Side-chain swaps in a minibinder against a fungal NADH:flavin oxidoreductase

The target is a fungal NADH:flavin oxidoreductase/NADH oxidase N-terminal domain-containing protein.

Target sequence: MLKKIFSPIKVGTNSLQHRVVLCPLTRFRSDPASVPSALQAEYYKQRATDGGLLITEATLISPSAGGYPRAPGIFNKEQIEGWKKVTSAVHEKKGVIFTQLWHVGRVGSKFLNPNQKQVVSASEIPVSGKNPQGNDYEVPRALQVDEIKEIVNDYTQSAKNAIEAGFDGVELHGANGYLIDQFINSSSNKRTDMYGGSIENRARFALEIVDSVAKAVGVERTAIRFSPGNSYQDMGDDTVIETWSYITSQLQKRHPDLAYLHFMEADAFLKDKLVDTLEPYRALWKGPFITANGYSTAPDQAIELAEKTGDLVAFGRAFISNPDLVERLRQGHELAQFDNSTFYTNDAAGYTDYPFYNETKN

Starting minibinder sequence: GLRDLYDEIMKKIEEAEKAAGKLSGHQKFLAQQFKNFVLRILKKFEGTKNEKAAMEAFREIIKMLDEGKLDDLIFTVMELI

Computed backbone of the complex, before any changes:
């Protein structure tokens, strides 16, 4: 009997032929101007399958949205043209590709912003500790309400740019301690205006972005990712289940035809021991549901999850080292091990040079 | 208890980082994020009904560290980037 993970599912207007998804993964292979490179076109093409869904690495919505050199953007013509080469390559394989739209908020650096402008967030609360460069995180400025509206417009224009670039849709990055997540979580949002305090107010920014993007590019080409209960980059919420249940319920009510919701397991390593599950959110959402985090080292659990729930399952590290992951899972082949020393380098080594299974047998 | 296992984890991570000698800036950052995650588990579950489950998880982390699997640990929790 065909396993559910290998069975079709409709996602927006796209008829997917299987439920194995490439996770958004930052790999730093763009050029210094955030223009996607030929390496990225090859990387995504290698992993594309007929009716398979790929989600790109997080992609900057504006010059001030980022703090990571060589991450891609989608806010200017050169970047759009670079992405057309990627989307064309994926479509040659009949693959489906969404791009993840990204603003880093308080985890950025003024030295990477135009005119060294101060980093921004919901409130003037920095991340504790050291960033990847070994420096203290900067104290952000709390966004004014008119600036929040400007950023909603930046997401919306970037979504339009993504459609122009040939993407099949967009995923809003509402996870992992970046700007949207900084508004949702009570630890990072201490505002007293209409964007803070209550669950409804903290959710407002995320919902306004979804509303605006869905109106501009179509609800069927719009998606969002969340990481409820995740503590990465000092995220924390006093009422995790209630907060993300409210958001999910609002998305179901306002946008039942949204392409998908994408959720990360909060305690992927510990999920079988310290039970927090995505079931509360899955129960509230009737459309396609993507579950991620922890399945690269437990692919049988991904197959079992899809069998029980009908979920799509997103893979990161396993997809880095196995360009043909879908076929390896289908055939029960051994997965190649990833080499994490090349995750964040800038060249082809450890990026486009992992062999397909048949190449290792030849 | 849970705090004793936490202290052992921190010591073993430090020892593994020294032995590796070649962690990239991102690997060092992610190792720190993993340490922060372990600390949050300690603070969340120490003295609660779930402490025994957290202790079992910490023993598994220690086993993986003893097997030289620091890299697997830091990327298992943080399949983010």
């Amino acid at each position: 009997m065909l396993k559910k993970i290998f069975s079709p599912i409709k996602v927006g207007t796209n008829s997917l032929q299987h439920r194995v998804v490439l996770c958004p993964l930052t790999r730093f292979r763009s050029d210094p101007a955030s223009v996607p490179s030929a390496l990225q076109a090859e990387y995504y093409k290698q992993r594309a399958t007929d009716g398979g869904l790929l989600i790109t690495e997080a992609t900057l919505i504006s010059p001030s949205a980022g703090g990571y050199p060589r991450a891609p953007g989608i806010f200017n013509k050169e970047q759009i043209e670079g992405w057309k080469k990627v989307t064309s390559a994926v479509h040659e394989k009949k693959g489906v590709i969404f791009t993840q739209l990204w603003h880093v908020g308080r985890v950025g650096s003024k030295f990477l912003n135009p005119n060294q402008k101060q980093v921004v967030s919901a409130s003037e609360i920095p991340v504790s500790g050291k960033n990847p460069q070994g420096n203290d995180y900067e104290v952000p400025r709390a966004l004014q309400v008119d600036e929040i509206k400007e950023i909603v417009n930046d997401y919306t224009q970037s979504a339009k740019n993504a459609i122009e670039a040939g993407f099949d849709g967009v995923e809003l990055h509402g996870a992992n301690g970046y700007l949207i997540d900084q508004f949702i979580n009570s630890s990072s949002n201490k505002r007293t205006d209409m964007y803070g305090g209550s669950i409804e107010n903290r959710a407002r920014f995320a919902l306004e972005i979804v509303d605006s993007v869905a109106k501009a590019v179509g609800v069927e080409r719009t998606a969002i990712r969340f990481s409820p209960g995740n503590s990465y980059q000092d995220m924390g919420d006093d009422t995790v289940i209630e907060t993300w249940s409210y958001i999910t319920s609002q998305l179901q009510k306002r946008h039942p035809d949204l392409a998908y919701l994408h959720f990360m397991e909060a305690d992927a390593f510990l999920k079988d021991k310290l039970v927090d599950t995505l079931e509360p959110y899955r129960a509230l959402w009737k459309g396609p549901f993507i579950t991620a985090n922890g399945y690269s080292t437990a692919p049988d659990q991904a197959i079992e999850l899809a069998e029980k729930t009908g979920d799509l399952v997103a893979f990161g590290r396993a997809f880095i080292s196995n360009p043909d992951l879908v076929e390896r899972l289908r055939q029960g082949h051994e997965l190649a091990q990833f080499d994490n020393s090349t995750f964040y380098t800038n060249d082809a080594a450890g990026y486009t040079d992992y062999p397909f299974y048949n190449e290792t047998k030849n | 208890g849970l705090r004793d296992l936490y202290d052992e984890i921190m010591k073993k991570i430090e020892e593994a980082e020294k032995a590796a000698g070649k962690l990239s800036g991102h690997q060092k950052f992610l190792a720190q994020q993993f340490k922060n995650f372990v600390l949050r588990i300690l603070k969340k579950f120490e003295g609660t009904k779930n402490e025994k489950a957290a202790m079992e998880a910490f023993r598994e982390i220690i086993k993986m560290l003893d097997e030289g699997k620091l890299d697997d640990l830091i990327f298992t929790v943080m399949e983010l980037i």

All structures and outcomes described here are computed predictions, and none has been measured in an experiment.

Round 1. The starting design is the first template, the running best against which a swap is judged. K44R alters a lysine on binder helix 2 that only grazes target D276. Predicted binding is essentially unchanged, and the template stays. The arginine forms a salt bridge with target D267, while binder I81 loses contact with target Y344, so gain and loss may cancel.

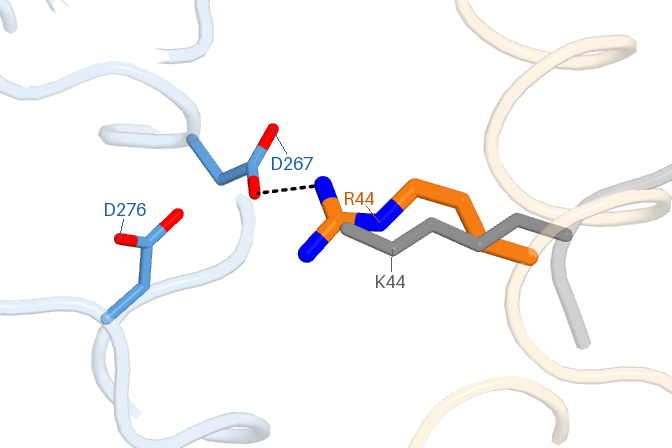
K44R beside target D267 and D276, with the old side chain in gray, the new one in orange and target residues in blue. Here and below, any dashes link polar atoms that lie close in one sampled model; only those that persist from model to model count as bonds in the text.

Round 2. F75N replaces a helix 4 phenylalanine that rests against target N340, F343 and Y344 and hydrogen-bonds through its backbone to R317. Predicted binding is stronger, and this variant becomes the template. The asparagine keeps the backbone bond, touches target F338 and hydrogen-bonds to N340. Elsewhere, the backbone of binder M78 gains a bond to target Y344. A small amide probably suits the polar N340 better than a ring that can only lie against it.

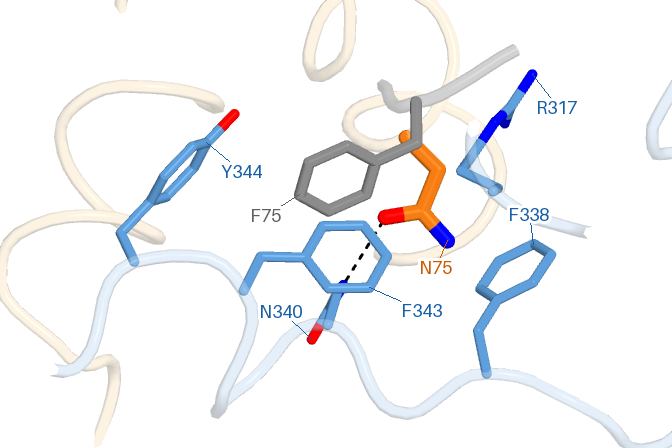
F75N with target R317, F338, N340, F343 and Y344.

Round 3. On helix 2, F29Y adds a hydroxyl to a ring that lies against target N131 and P132. The result is weaker predicted binding, so phenylalanine stays. Tyrosine touches the same residues, while some contacts rearrange around target F269. The local contacts do not explain the loss, though a hydroxyl may be costly to strip of water if it finds no partner.

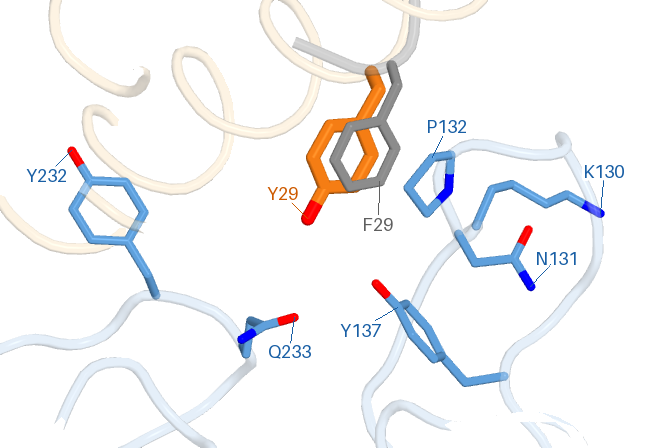
F29Y near target N131, P132, Y137 and Y232.

Round 4. F29D puts a short, charged side chain in place of the same ring beside target N131 and P132. Predicted binding is far weaker, and the swap is dropped. The binder cannot be placed reliably, so there are no new contacts to interpret. Plausibly, a carboxylate both gives up the nonpolar contact with proline and resists burial.

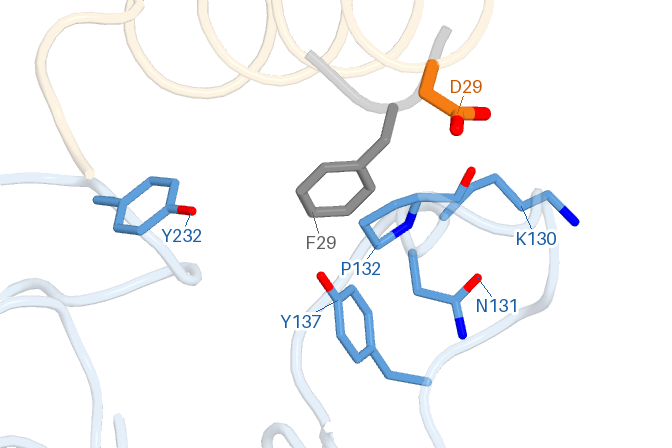
F29D with target K130, N131, P132, Y137 and Y232.

Round 5. F29S exchanges that ring, again on target N131 and P132, for a small, neutral, polar side chain. This variant is predicted to bind more weakly than the template and is set aside. Serine scarcely reaches P132, and the binder shifts, losing the hydrogen bond from its Q27 to target N340 and the salt bridge from its R40 to target D234. Position 29 seems to need a broad nonpolar face against the proline.

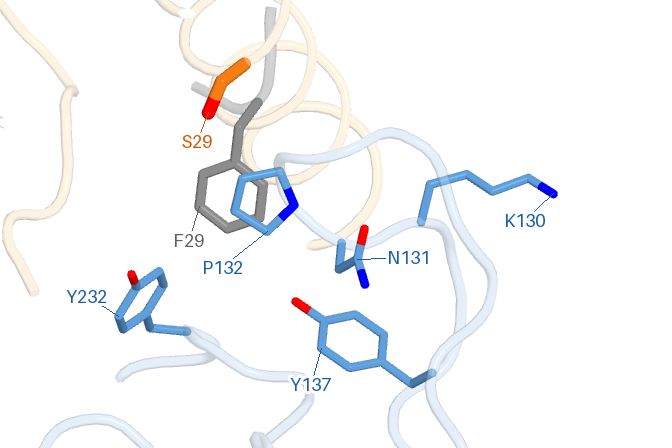
F29S beside target N131, P132 and neighboring residues.

Round 6. Binder Q27, on helix 2, hydrogen-bonds to target N340, and Q27I makes it nonpolar. Predicted binding weakens, and the template keeps glutamine. Isoleucine still touches N340, but its side chain cannot hydrogen-bond, and binder R40 also loses its polar links to target S231 and D234. The missing amide pairing is a likely contributor.

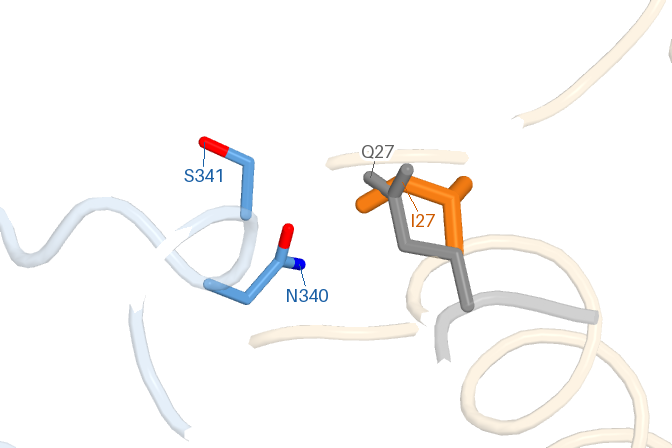
Q27I next to target N340 and S341.

Round 7. R40K changes a helix 2 arginine that lies against target S231, bonds to its backbone and forms a salt bridge with D234. Predicted binding holds about level, leaving the template as it is. Lysine retains the S231 contact and the salt bridge but lacks the backbone bond, which suggests that this bond contributes little.

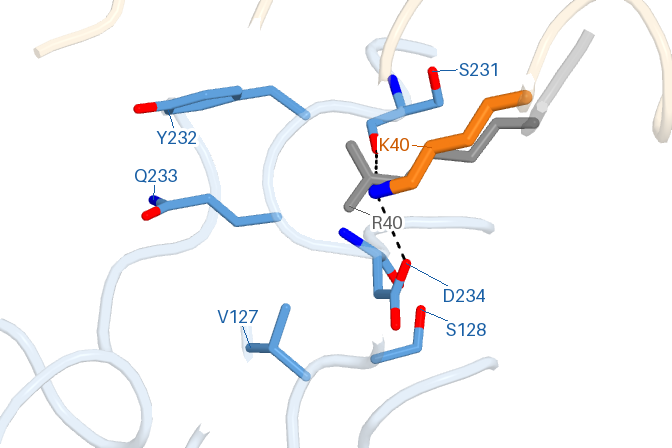
R40K with target S128, S231, Q233 and D234.

Round 8. H26I swaps a helix 2 histidine that leans on target Y344. Predicted binding comes out stronger, and the template now carries H26I/F75N. Isoleucine meets the same tyrosine, perhaps offering its ring a better nonpolar surface than imidazole does. Contacts also change elsewhere: binder F29 reaches target Y232 and binder R40 pairs with target D267, while binder Q27 loses its bond to target N340. The benefit may therefore not be wholly local.

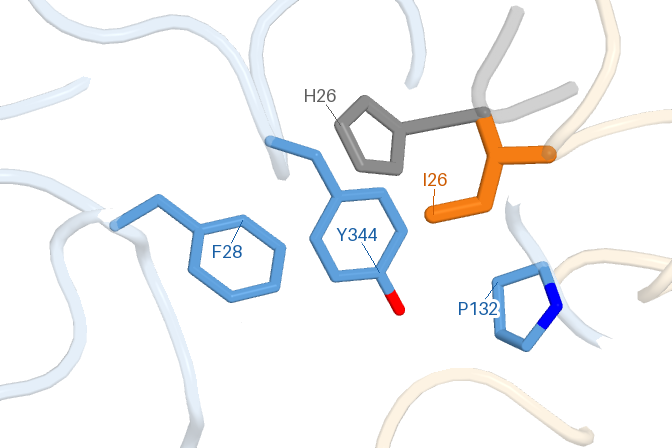
H26I with target F28, P132 and Y344.

Round 9. Q33Y places an aromatic ring where a helix 2 glutamine touches target Y232. Predicted binding is weaker, and the swap is not kept. The new tyrosine also touches Y232 but adds no hydrogen bond, and binder L80 parts from target M264. The larger side chain may disturb the seating of helix 4.

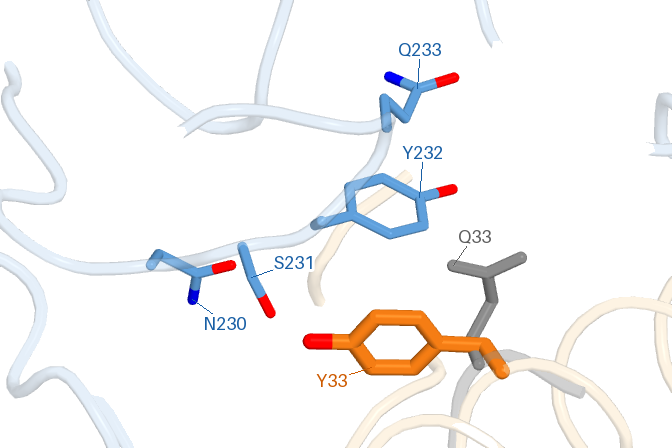
Q33Y beside target N230, S231, Y232 and Q233.

Round 10. Q33R gives the same glutamine's place against target Y232 to a long, positive side chain. Far weaker predicted binding follows, and glutamine remains. Arginine hydrogen-bonds to target Y137, Y232 and Q233, yet binder F29, M78 and E79 lose interactions with target Y232, Y344 and L25, respectively. Together with round 9, this suggests that bulk at position 33 disrupts the wider interface more than local bonds can repay.

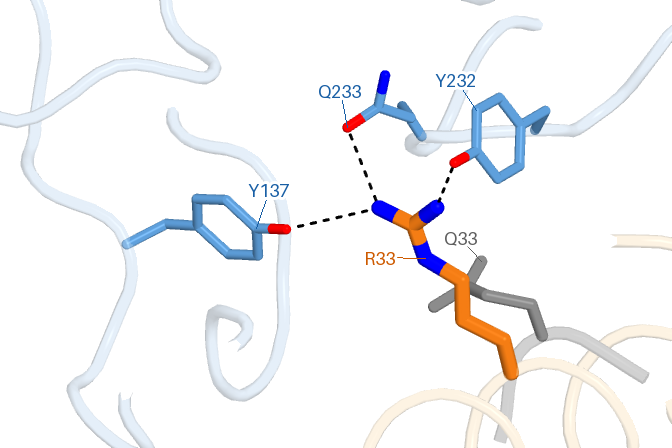
Q33R among target Y137, Y232 and Q233.

Round 11. I41R introduces a charge at a helix 2 isoleucine in contact with target L270. Little changes in predicted binding, and the template is retained. The arginine forms a salt bridge with target D267 as binder R40 loses its own bridge to that residue. One ion pair apparently just substitutes for another.

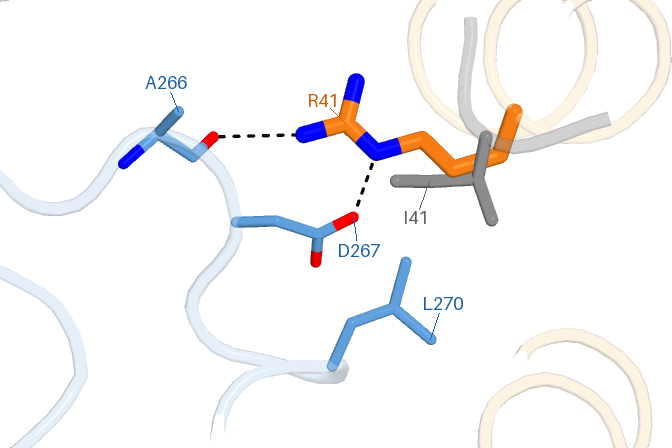
I41R with target A266, D267 and L270.

Round 12. F29Y is applied to the template that includes H26I, where the phenylalanine touches target Y232 as well as N131 and P132. Predicted binding is about the same, so phenylalanine stays. Tyrosine keeps these contacts and hydrogen-bonds to Y232. Having a partner may offset the hydroxyl's cost, which would explain the difference from round 3 and shows how a swap can depend on its background.

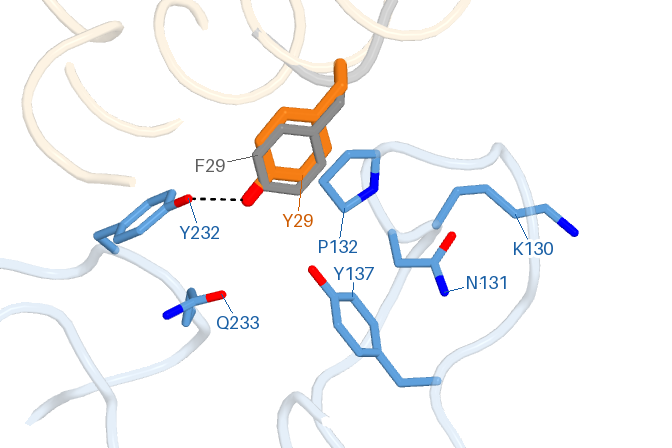
F29Y with target N131, P132, Y232 and Q233.

Round 13. E79D shortens a helix 4 glutamate that touches target L25, G316 and R317, with both a salt bridge to R317 and a hydrogen bond to its backbone. The variant has weaker predicted binding and is dropped. Aspartate keeps only the salt bridge, and neighboring binder M78 and L80 lose interactions with target Y344 and M264. Charge alone seems insufficient without the reach to meet the target backbone.

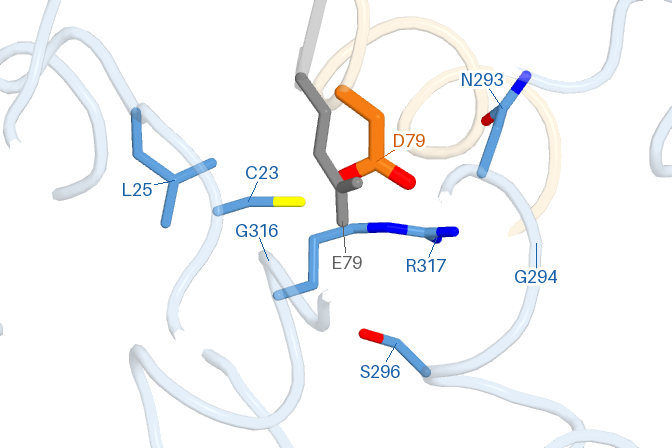
E79D near target L25, G294, S296, G316 and R317.

Round 14. E79K reverses the charge of that glutamate, seated against target L25, G316 and R317. Predicted binding becomes far weaker, and the template keeps E79. Lysine is found instead against target Y232, in a salt bridge with D267, while binder N75 and M78 lose contacts. Repulsion from target R317 probably excludes it from the glutamate's site and unsettles helix 4.

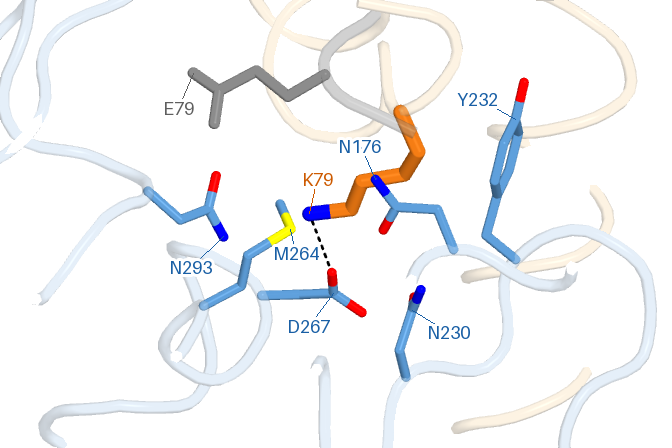
E79K with target Y232, M264 and D267, the old binder laid onto the new pose.

Round 15. R40Q removes the charge from the helix 2 arginine, which in this template touches target S231, bonds to the backbone of A266 and pairs with D267. Predicted binding is far stronger, and the swap joins the template. The binder shifts, and glutamine hydrogen-bonds to the backbones of target S128 and Q233 while touching D234. Binder I26 gains target S341 and binder Q27 regains its bond to target N340, although some contacts with target N131 and Y232 are lost. A shorter, neutral amide may fit between these target loops better than arginine or lysine, letting the whole helix settle differently.

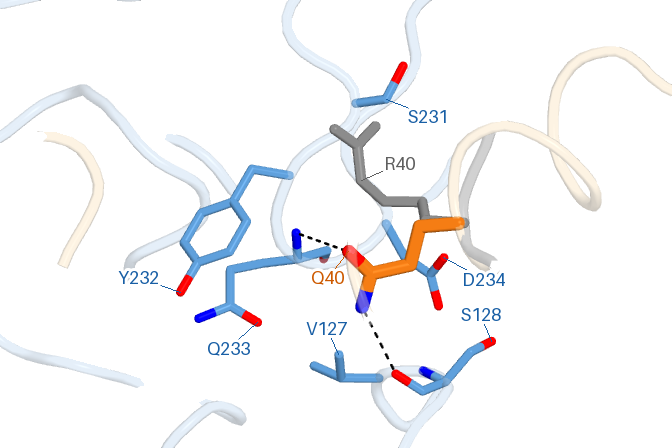
R40Q with target S128, S231, Q233 and D234, the old binder laid onto the new pose.

Round 16. A54V enlarges a helix 3 alanine that touches target L274. There is no appreciable change in predicted binding, and alanine is kept. Valine contacts target L270 instead, while binder N50 gains a contact with target L274 and binder A53 loses one. This nonpolar patch appears to accept either arrangement.

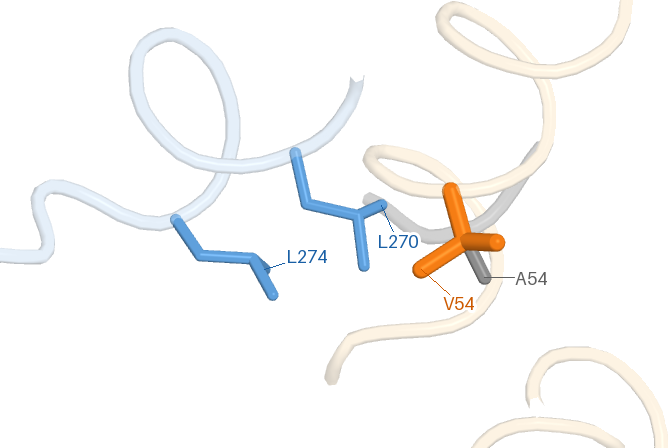
A54V beside target L270 and L274.

The best design overall is the template from round 15, H26I/R40Q/F75N, with far stronger predicted binding than the start.

Final sequence: GLRDLYDEIMKKIEEAEKAAGKLSGIQKFLAQQFKNFVLQILKKFEGTKNEKAAMEAFREIIKMLDEGKLDDLINTVMELI

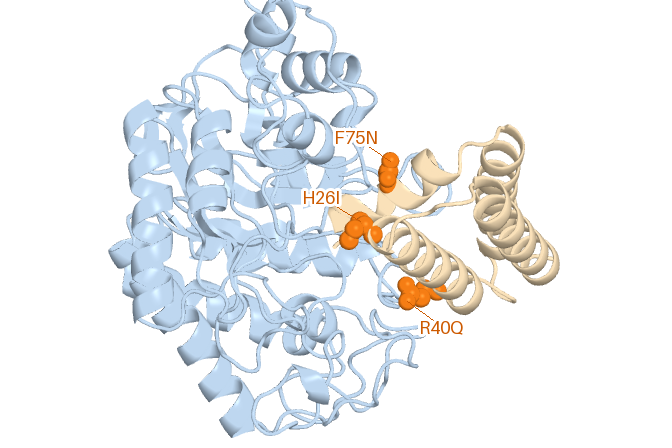
The whole final complex, with the target in pale blue, the binder in pale orange and the side chains that differ from the start as orange spheres.

The predictions favor an interface carried mainly by binder helices 2 and 4. On helix 2, they prefer nonpolar isoleucine at position 26 against target Y344 and a phenyl ring at 29 against target P132. Neutral amides suit the polar sites: glutamine at 27 for target N340, at 33 for target Y232, and at 40 for the backbones of target S128 and Q233. On helix 4, they favor asparagine at 75 to bond with target N340, and glutamate at 79, with both the charge and the length to engage target R317. Binder F34, F37, I41, F45 and I61 cover the nonpolar patch of target F269, L270 and L274, though of these only position 41 is varied.

The changes the predictions disfavor are small or charged polar residues at binder position 29, a nonpolar replacement at 27, bulky side chains at 33, and a shorter or positive side chain at 79. Tyrosine at 29 is neutral at best, and long cations at 40 fall short of glutamine. New salt bridges to target D267 from positions 41 and 44 bring no predicted gain, so an added contact is best weighed against whatever it displaces.